The target is a carboxypeptidase regulatory-like domain-containing protein from Xanthomonadales, possibly just one domain of it.

Target sequence (residues carry no prefix): MLHRRRLATLLLCSVLGAGSAHAQSSTLIGTTSDASTHEPLAGVRMTARGANGGTPTTVATDSSGNYRLTDLAPGTYTLQWDKPGYFTFVRADVQVRPNRTLRVNTELLPMAQSD

Starting antibody Fv (heavy chain H: and light chain L:, each numbered sequentially): VH: QVQLVQSGAEVKKPGSSVKVSCKASGGKYGNLAIGWVRQAPGQGLEWVGSVIPVLGTTNYARKFQGRVTITADKSSNIAYMELTSLRFEDTAVYYCARALLKITDFDPDKYYAVMDVWGQGTTVTVSS VL: QSALTQPPSASGSPGQSVTISCTGTYNDVEFADTVSWYQQHAGKVPKLMIFEVNKRASGVPDRFSGSKSGNTASLTVSGLQAEDEADYYCSSEDPNTGTTVFGGGTKLTVL

Predicted starting complex, target first:
């Protein structure tokens, strides 16, 4: 699937000969669940902020509580998870290595009594 | 189950300093965020300040500006509150409490905190 | 000296409802969407009961409820029981400054 698109999008890193950011791209994946019920949470906004600045990147969890962020430049990140009805979770000093997939699973504390 | 355990009672002279510790244990922490609240004998609750290391913020009540320093050691899960130039009216029980954060959707740099788990309190007595 | 005003005392008989008010006293104190309520029994540590005006903390009975109108928040304890005798504190959190203020407290007596 993405194999065809790598020559047009991700393989900009290889076919254009430029050392673009895509030549050193990394992936961040994980699940987010309710800390009290342990059920997966859809629609959780995960924001990645690089230590070197630039525009933060945001993705959302799917119906199974999974998120996937591709084309991430290597570096140190602060990750933030937000969802209405839940307290915010933040994880600093997350090291994203070149050309690797990092898994970060999280649990969010519900704000309202739901049990 | 998260628990907060504070250092023991202190008796101090006016003009001296006190440093109270608050160790978080049990459960999983991504972050150590701690609020400090005091209660003088027969009086109500008074917020002193907070530390949120993952956000790089420390906040103090205006009354304590210049006399209080709140710090956290993320690696040991210990927070500290130091109060200097002690006065007789600083006699109180000093509580630490875990701060749970919420970011408002209108401004992602704005946070507020709710204190859900409290330490046992540390009695500080200032007497000559 | 609190920026939040509570009555110093309140009372009710078992089974009745009691409402404790919490009013902002200065125009520059933002007070509406970040109100919390804490219960403190004599000699015990405070316990979070209500946050964000009307949300109950885990394990808090549904006879405790919160509301607001204008610059006044209210804690209502319905079906009053003897164990509800305690001090009750409101608090307001200012997201712009990251600061918290408590009300002066209300001693609730069950008659």
């Amino acid at each position: 699937m993405l194999h065809r698109r790598r020559l047009a999008t991700l393989l900009l890193c290889s076919v254009l000969g430029a050392g673009s950011a895509h030549a050193q791209s990394s992936t961040l994946i994980g699940t987010t669940s309710d800390a009290s019920t342990h059920e997966p949470l859809a629609g959780v906004r995960m924001t990645a902020r690089g230590a070197n600045g630039g525009t933060p990147t945001t993705v959302a969890t799917d119906s199974s509580g999974n998120y996937r962020l591709t084309d991430l430049a290597p570096g140190t990140y602060t990750l933030q998870w937000d969802k209405p009805g839940y307290f915010t979770f933040v994880r600093a000093d997350v090291q994203v290595r070149p050309n690797r997939t990092l898994r970060v699973n999280t649990e969010l504390l519900p704000m309202a009594q739901s049990d | 189950q998260v628990q907060l355990v504070q250092s023991g009672a202190e008796v101090k002279k006016p003009g001296s300093s006190v440093k109270v510790s608050c160790k978080a244990s049990g459960g999983k922490y991504g972050n150590l965020a701690i609020g400090w609240v005091r209660q003088a004998p027969g009086q109500g609750l008074e917020w002193v300040g907070s530390v949120i290391p993952v956000l790089g913020t420390t906040n103090y009540a205006r009354k304590f500006q210049g006399r209080v320093t709140i710090t956290a050691d993320k690696s040991s899960n210990i927070a500290y509150m130091e109060l200097t130039s002690l006065r007789f009216e600083d006699t109180a029980v000093y509580y630490c409490a875990r701060a749970l954060l919420k970011i408002t959707d209108f401004d992602p740099d704005k946070y507020y905190a709710v204190m859900d788990v409290w330490g046992q309190g540390t009695t500080v007595t200032v007497s000559s | 000296q609190s920026a939040l005003t509570q009555p110093p005392s309140a009372s009710g008989s078992p089974g009745q409802s009691v409402t404790i008010s919490c009013t902002g006293t200065y125009n520059d104190v933002e007070f509406a969407d970040t109100v919390s309520w804490y219960q403190q029994h004599a000699g015990k540590v405070p316990k979070l009961m209500i946050f964000e005006v009307n949300k109950r903390a885990s394990g808090v009975p549904d006879r405790f409820s919160g509301s607001k109108s204008g610059n006044t928040a209210s804690l209502t304890v319905s079906g009053l029981q003897a164990e509800d005798e305690a001090d009750y504190y409101c608090s307001s959190e200012d997201p712009n400054t990251g600061t918290t203020v408590f009300g002066g407290g209300t001693k609730l007596t069950v008659l």

Every structure and every effect on binding here is a computer prediction, not a measurement.

## Design 1: H:28 and H:113

The starting antibody, our first reference, takes two swaps: H:lysine 28 to proline in CDR-H1 and H:alanine 113 to leucine in CDR-H3. Neither original residue holds a steady target contact. The result is a predicted gain, and this becomes the reference. In a shifted pose, H:Pro28 rests against Ala35 and Leu109, while H:Leu113 stays off the target. Proline may suit that nonpolar patch and stiffen the loop, though either swap could be responsible.

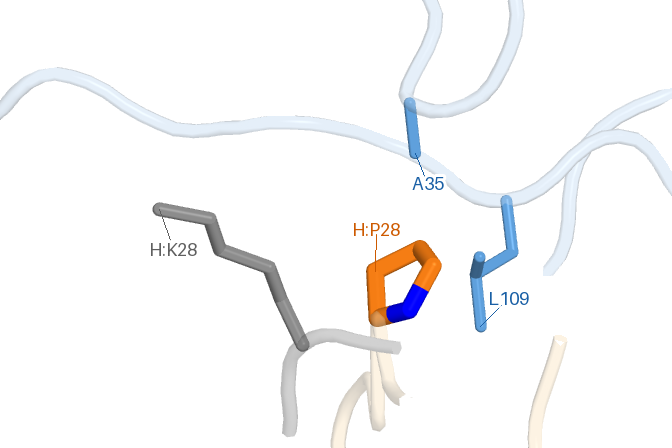
H:Lys28 to proline near Ala35 and Leu109, with the old side chain gray, the new one orange and target residues blue. Dashes in these pictures mark polar contacts in a single prediction; some don't hold up in repeat predictions, and the text doesn't count them.

## Design 2: H:102 and H:109

In CDR-H3, H:lysine 102 to phenylalanine accompanies H:aspartate 109 to glycine. The lysine lies against Phe87 and Met111; the aspartate grazes Arg4 and Arg6. A large predicted loss follows, with no reliable pose to inspect. A rigid ring may fit poorly where a flexible lysine lay, and glycine may loosen the loop.

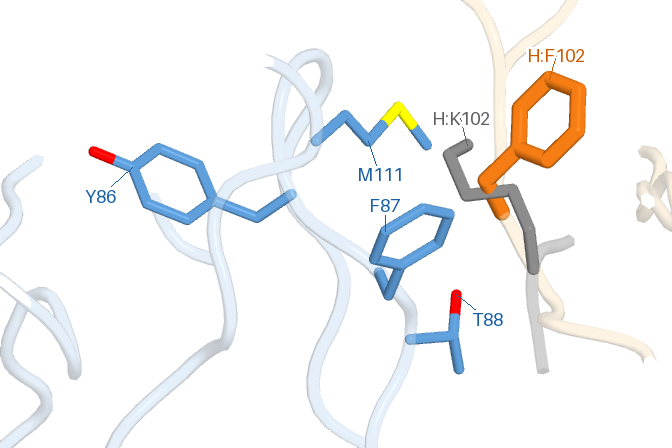
H:Lys102 to phenylalanine beside Tyr86, Phe87, Thr88 and Met111.

## Design 3: H:100 and L:51

H:leucine 100 to lysine changes a CDR-H3 contact with Phe87, and L:phenylalanine 51 to glutamate changes a framework contact with Met111. The pair is predicted to weaken binding greatly, and its placement is uncertain. Both swaps put charge against greasy side chains, where shedding water is probably costly.

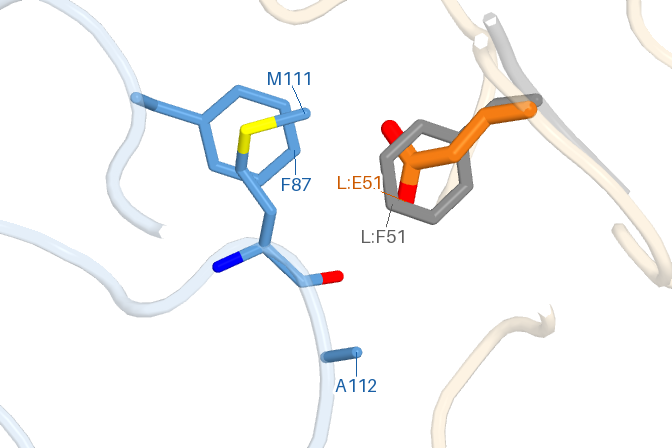
L:Phe51 to glutamate, overlaid on the reference pose, with Phe87, Met111 and Ala112.

## Design 4: H:55 and H:100

H:leucine 55 to methionine alters a CDR-H2 residue touching Leu7, while H:leucine 100 to valine shortens the side chain on Phe87. This is a predicted loss. The binder shifts, H:Met55 meets Val90, and H:Val54 loses its own contact there. H:Val100 still reaches Phe87, so preserving that nonpolar contact appears insufficient by itself.

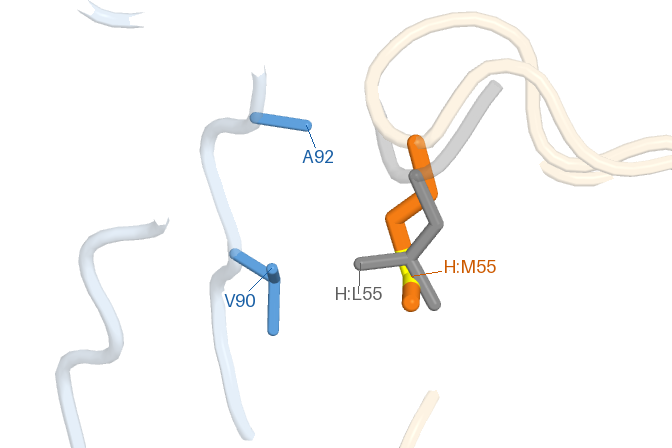
H:Leu55 to methionine near Val90 and Ala92, with the old binder overlaid on the new pose.

## Design 5: H:100 and H:109

Next come H:leucine 100 to threonine, at the Phe87 contact, and H:aspartate 109 to arginine, at the fringe of Arg4 and Arg6. Predicted binding falls sharply, leaving no trustworthy pose. Threonine offers Phe87 less nonpolar surface, and the new arginine may be repelled by the target's arginines.

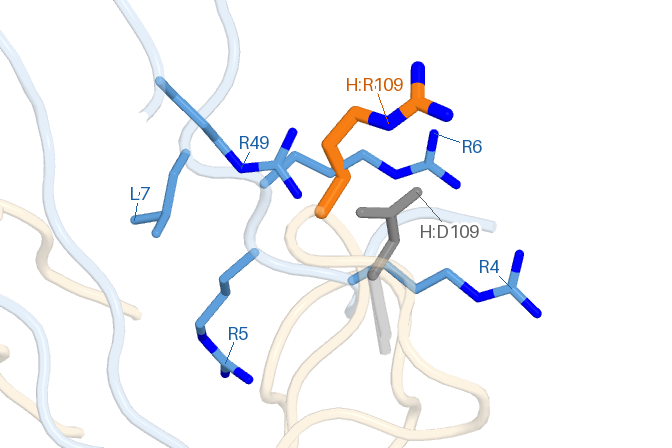
H:Asp109 to arginine, overlaid on the reference pose, with Arg4, Arg5, Arg6, Leu7 and Arg49.

## Design 6: H:54 and L:98

H:valine 54 to isoleucine enlarges a residue touching Val90. L:glycine 98 to aspartate adds charge in CDR-L3, where the glycine brushes His3. The outcome is a large predicted loss. Yet in the altered pose H:Ile54 retains Val90, L:Asp98 lies against Arg5 with a backbone hydrogen bond, and CDR-H3 adds packing on Leu7 and Thr88. These contacts do not explain the loss.

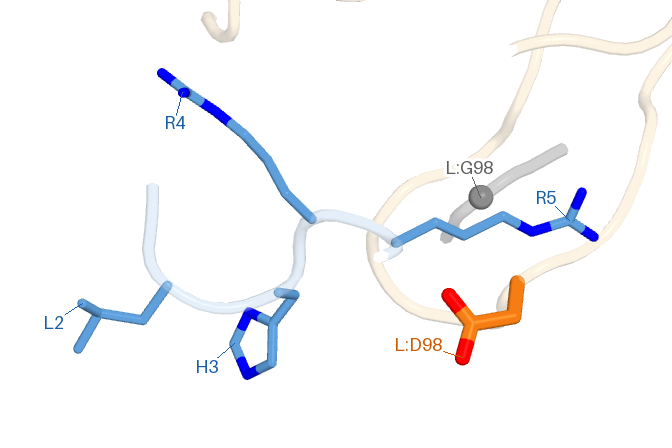
L:Gly98 to aspartate beside Leu2, His3, Arg4 and Arg5.

## Design 7: H:102 and L:93

H:lysine 102 to phenylalanine returns at the Phe87 and Met111 contact, now with L:glutamate 93 to serine, a CDR-L3 position without steady contact. Binding is predicted to weaken severely, and no dependable pose emerges. Sharing this result with design 2 casts suspicion on the phenylalanine, without isolating it.

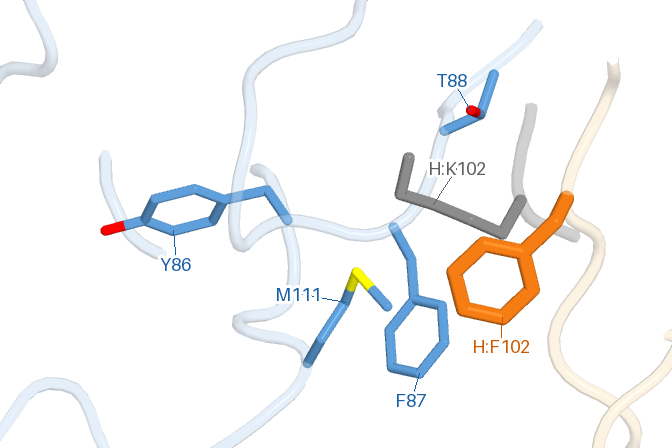
H:Lys102 to phenylalanine, overlaid on the reference pose, with Tyr86, Phe87, Thr88 and Met111.

## Design 8: H:30 and H:103

The swaps are H:glycine 30 to isoleucine and H:isoleucine 103 to leucine. The glycine skims Phe89 and Leu109; H:Ile103 touches Gln80 and Thr88, hydrogen bonding to the latter through its backbone. A predicted loss results. H:Leu103 preserves those interactions, but H:Ile30 only grazes Phe89, and H:Pro28 leaves Ala35 and Leu109. Bulk at H:30 may dislodge its neighbor.

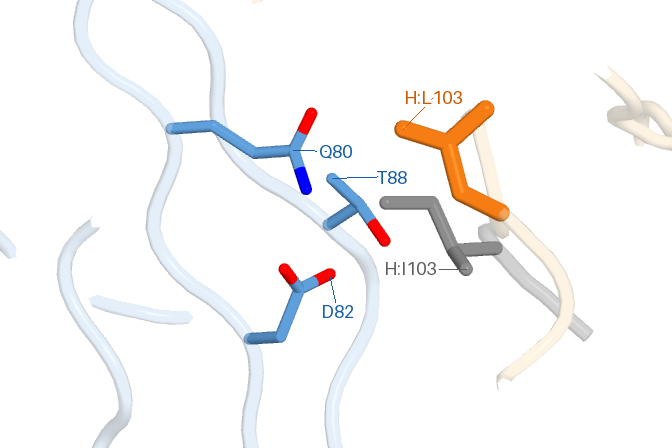
H:Ile103 to leucine beside Gln80, Asp82 and Thr88.

## Design 9: H:100 and H:102

H:leucine 100 to threonine joins H:lysine 102 to methionine. Both original residues touch Phe87, and the lysine also meets Met111. The predicted loss is large and the pose unresolved. Methionine mimics lysine's chain but, like phenylalanine, lacks the amine that can hydrogen bond to backbone carbonyls. That may matter, although threonine could also account for the result.

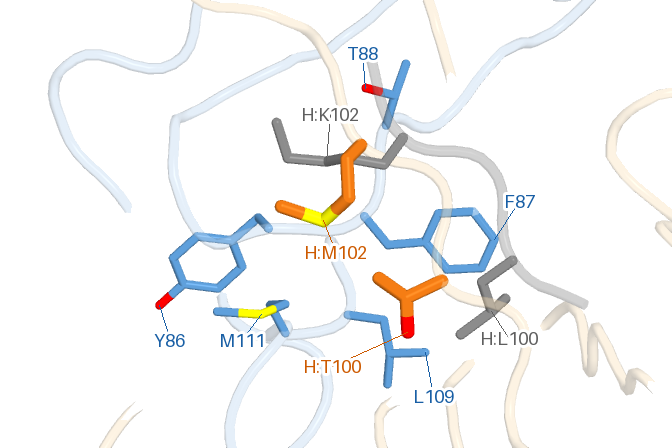
H:Leu100 to threonine and H:Lys102 to methionine among Tyr86, Phe87, Thr88, Leu109 and Met111.

## Design 10: H:101 and H:107

This design combines H:leucine 101 to valine with H:aspartate 107 to proline. The leucine forms a backbone-to-backbone hydrogen bond with Thr88; the aspartate has no lasting contact. The swaps are predicted to weaken binding. H:Val101 loses the bond and merely brushes Phe87 and Thr88, while H:Pro107 stays clear. Branching next to the backbone may disturb the pairing, or proline may reshape the loop.

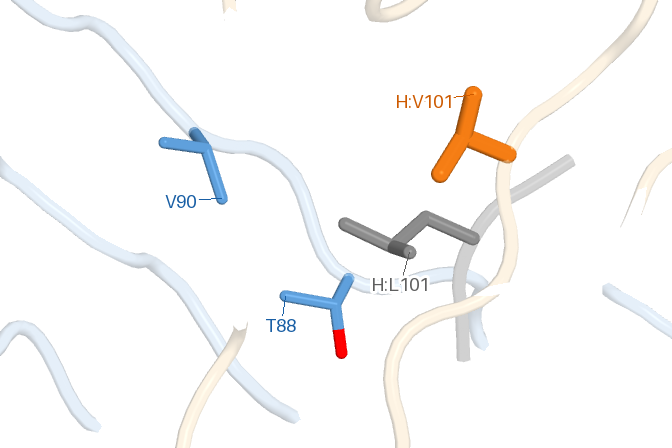
H:Leu101 to valine near Thr88 and Val90.

## Design 11: H:55 and L:30

H:leucine 55 to phenylalanine changes the Leu7 contact, and L:glutamate 30 to glycine changes a CDR-L1 residue with no steady partner. Together they are predicted to strengthen binding, making this the reference. The pose adjusts and H:Phe55 settles on Val90; L:Gly30 remains off the target. Methionine also reached Val90 in design 4, so any benefit at H:55 may depend on the ring's broad shape, though the accompanying swaps differ.

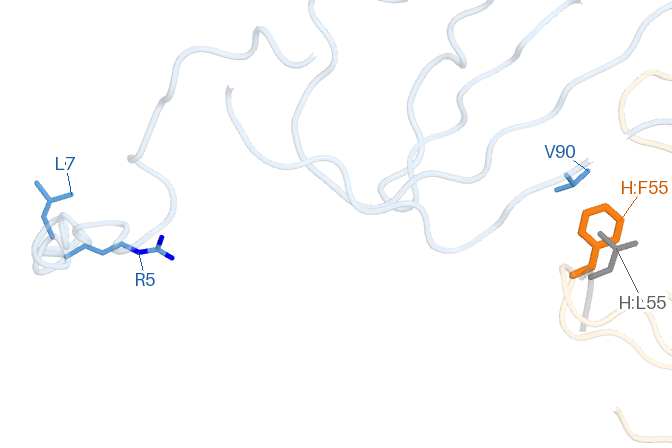
H:Leu55 to phenylalanine with Arg5, Leu7 and Val90.

## Design 12: H:101 and L:93

H:leucine 101 to isoleucine is paired with L:glutamate 93 to tyrosine. The leucine both touches Thr88 and pairs with its backbone, whereas the glutamate lacks steady contact. There is a steep predicted loss, without a credible pose. Isoleucine branches like valine, suggesting the same difficulty, but both designs altering L:Glu93 also fare very poorly.

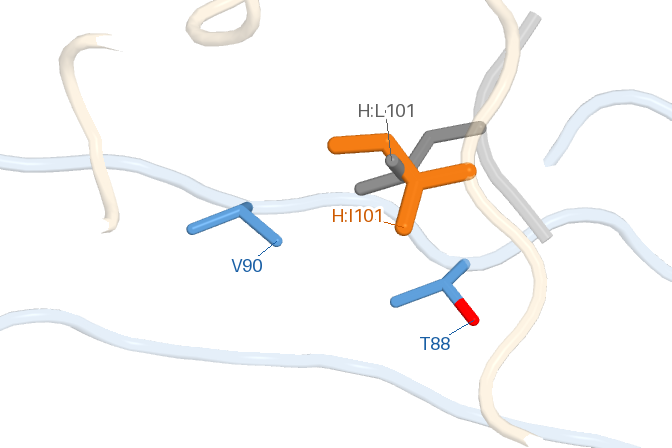
H:Leu101 to isoleucine near Thr88 and Val90.

## Design 13: H:31 and L:31

Here the swaps are H:asparagine 31 to tyrosine and L:phenylalanine 31 to tyrosine. The asparagine touches Phe89 and Val90 and hydrogen bonds to the Val90 backbone; the phenylalanine has no stable contact. They bring a predicted loss. The binder moves, neither tyrosine engages the target, and H:Pro28 loses Leu109. A ring may be too large for the asparagine's place.

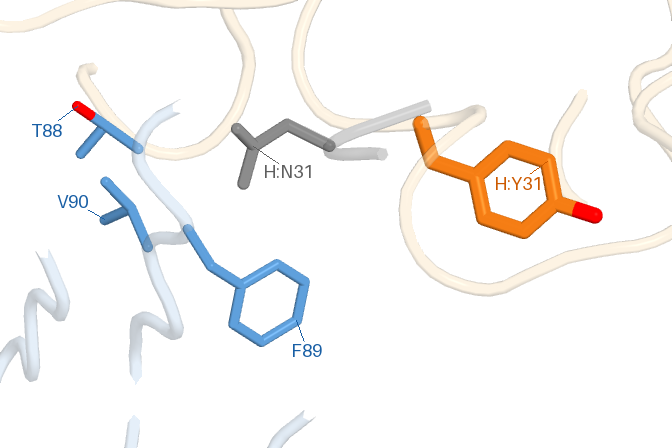
H:Asn31 to tyrosine beside Thr88, Phe89 and Val90.

## Design 14: H:113 and L:30

H:leucine 113 to alanine and L:glycine 30 to glutamate restore two starting residues at positions without steady contacts. Predicted binding weakens. The pose shifts, though neither restored residue engages the target. At least one of the earlier swaps therefore seems useful, perhaps through loop shape.

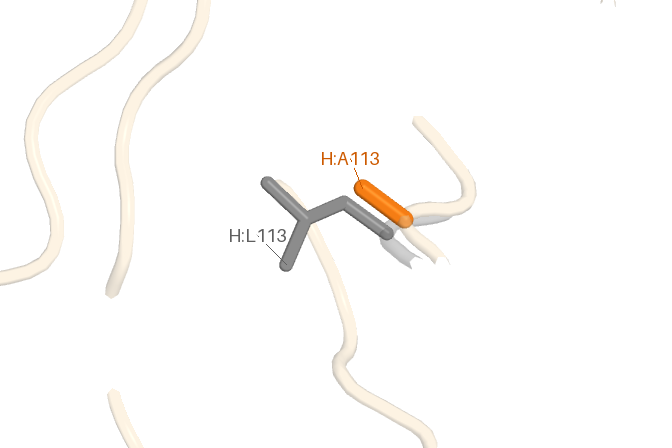
H:Leu113 to alanine, with no target residue close enough to draw.

## Design 15: H:30 and H:31

H:glycine 30 to tryptophan and H:asparagine 31 to isoleucine replace the light touch on Phe89 and Leu109 and the asparagine's contacts with Phe89 and Val90. This gives a predicted loss. Neither newcomer holds the target, and H:Pro28 leaves Leu109, although framework H:Lys74 gains a salt bridge with Asp93 in the shifted pose. Again, bulk may displace CDR-H1.

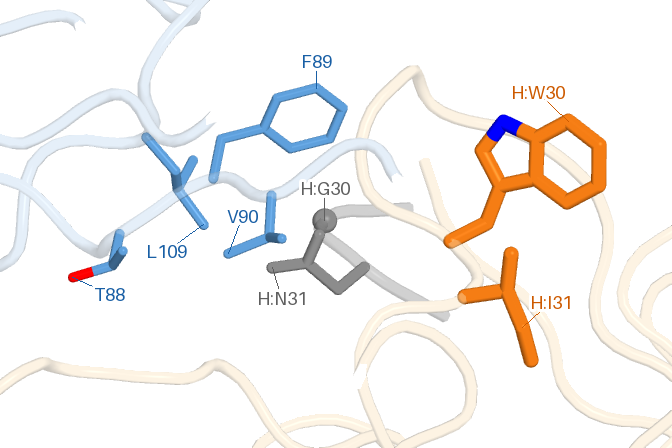
H:Gly30 to tryptophan and H:Asn31 to isoleucine with Thr88, Phe89, Val90 and Leu109.

## Design 16: H:28 and H:30

H:proline 28 to arginine changes a Leu109 contact, and H:glycine 30 to aspartate changes the residue skimming Phe89 and Leu109. The combination is predicted to weaken binding. After a shift, H:Asp30 lies against Phe89 and H:Arg28 finds no steady partner. Charges probably suit this nonpolar patch poorly.

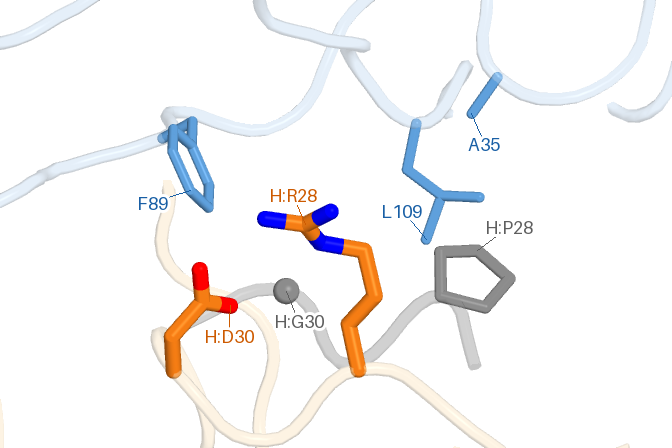
H:Pro28 to arginine and H:Gly30 to aspartate near Ala35, Phe89 and Leu109.

## Design 17: H:30 and H:104

H:glycine 30 to alanine comes with H:threonine 104 to serine. The glycine grazes Phe89 and Leu109, and the threonine has no steady contact. The result is a predicted gain and a new reference. Neither new residue holds the target, but the pose changes: H:Pro28 moves from Leu109 to Phe89, and H:Tyr29 meets both. H:Asn31 gives up Phe89 and its Val90 hydrogen bond, which thus looks dispensable. Alanine may reposition CDR-H1 without crowding it, though serine could contribute.

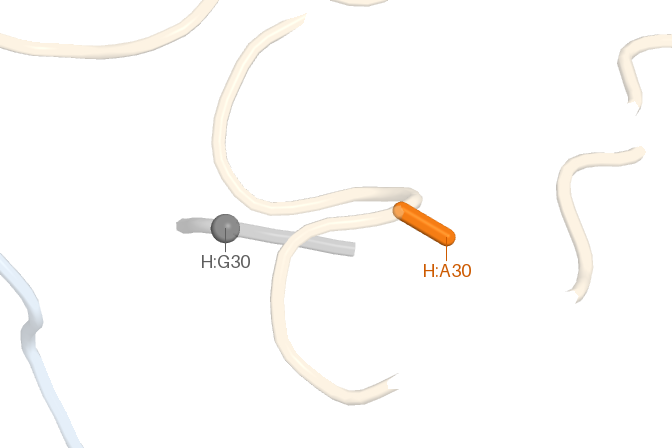
H:Gly30 to alanine, with the old binder overlaid on the new pose and no target residue close enough to draw.

## What the predictions favor

Design 17 is the best overall, with a confidently modelled interface and a large predicted gain over the start. It carries H:Pro28, H:Ala30, H:Phe55, H:Ser104, H:Leu113 and L:Gly30.

Final sequence: VH: QVQLVQSGAEVKKPGSSVKVSCKASGGPYANLAIGWVRQAPGQGLEWVGSVIPVFGTTNYARKFQGRVTITADKSSNIAYMELTSLRFEDTAVYYCARALLKISDFDPDKYYLVMDVWGQGTTVTVSS VL: QSALTQPPSASGSPGQSVTISCTGTYNDVGFADTVSWYQQHAGKVPKLMIFEVNKRASGVPDRFSGSKSGNTASLTVSGLQAEDEADYYCSSEDPNTGTTVFGGGTKLTVL

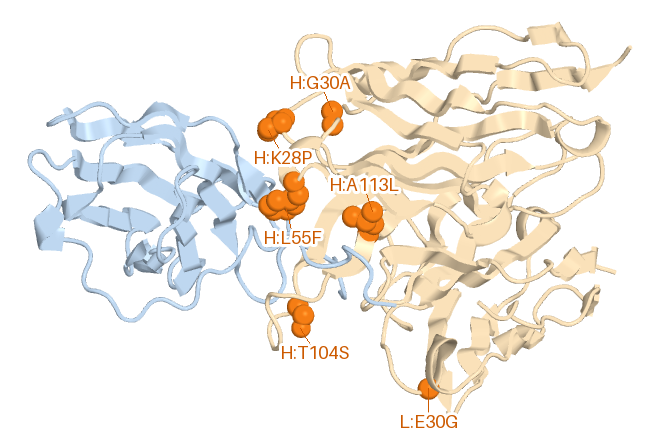
The final complex, with the target pale blue, the binder pale orange and side chains that differ from the start as orange spheres.

Because swaps come in pairs, preferences at single positions remain inferences. The predictions favor a CDR-H3 that hydrogen bonds to Thr88 through the backbones of H:Leu101 and H:Ile103. Beside it, Phe87, Leu109 and Met111 want nonpolar cover, supplied between them by H:Leu100, H:Val114 and L:Phe51. H:102 favors lysine, which lies along Met111 while hydrogen bonding to the Lys83 and Tyr86 backbones.

On the heavy chain's other loops, H:Pro28 and H:Tyr29 cover Phe89, with the tyrosine also reaching the Leu109 backbone, and H:30 is best kept small. H:Val54 and H:Phe55 offer hydrophobic surfaces to Val90, Ala92 and Leu7. Charge fits at the edges, where H:Asp109 pairs with Arg6 and H:Lys74 with Asp93.

The predictions discourage charged or polar replacements on the hydrophobic patches, loss of the H:102 amine, valine or isoleucine at H:101, and bulk at H:30 or H:31. Added contacts alone are a poor guide, and residues that never hold the target can still matter.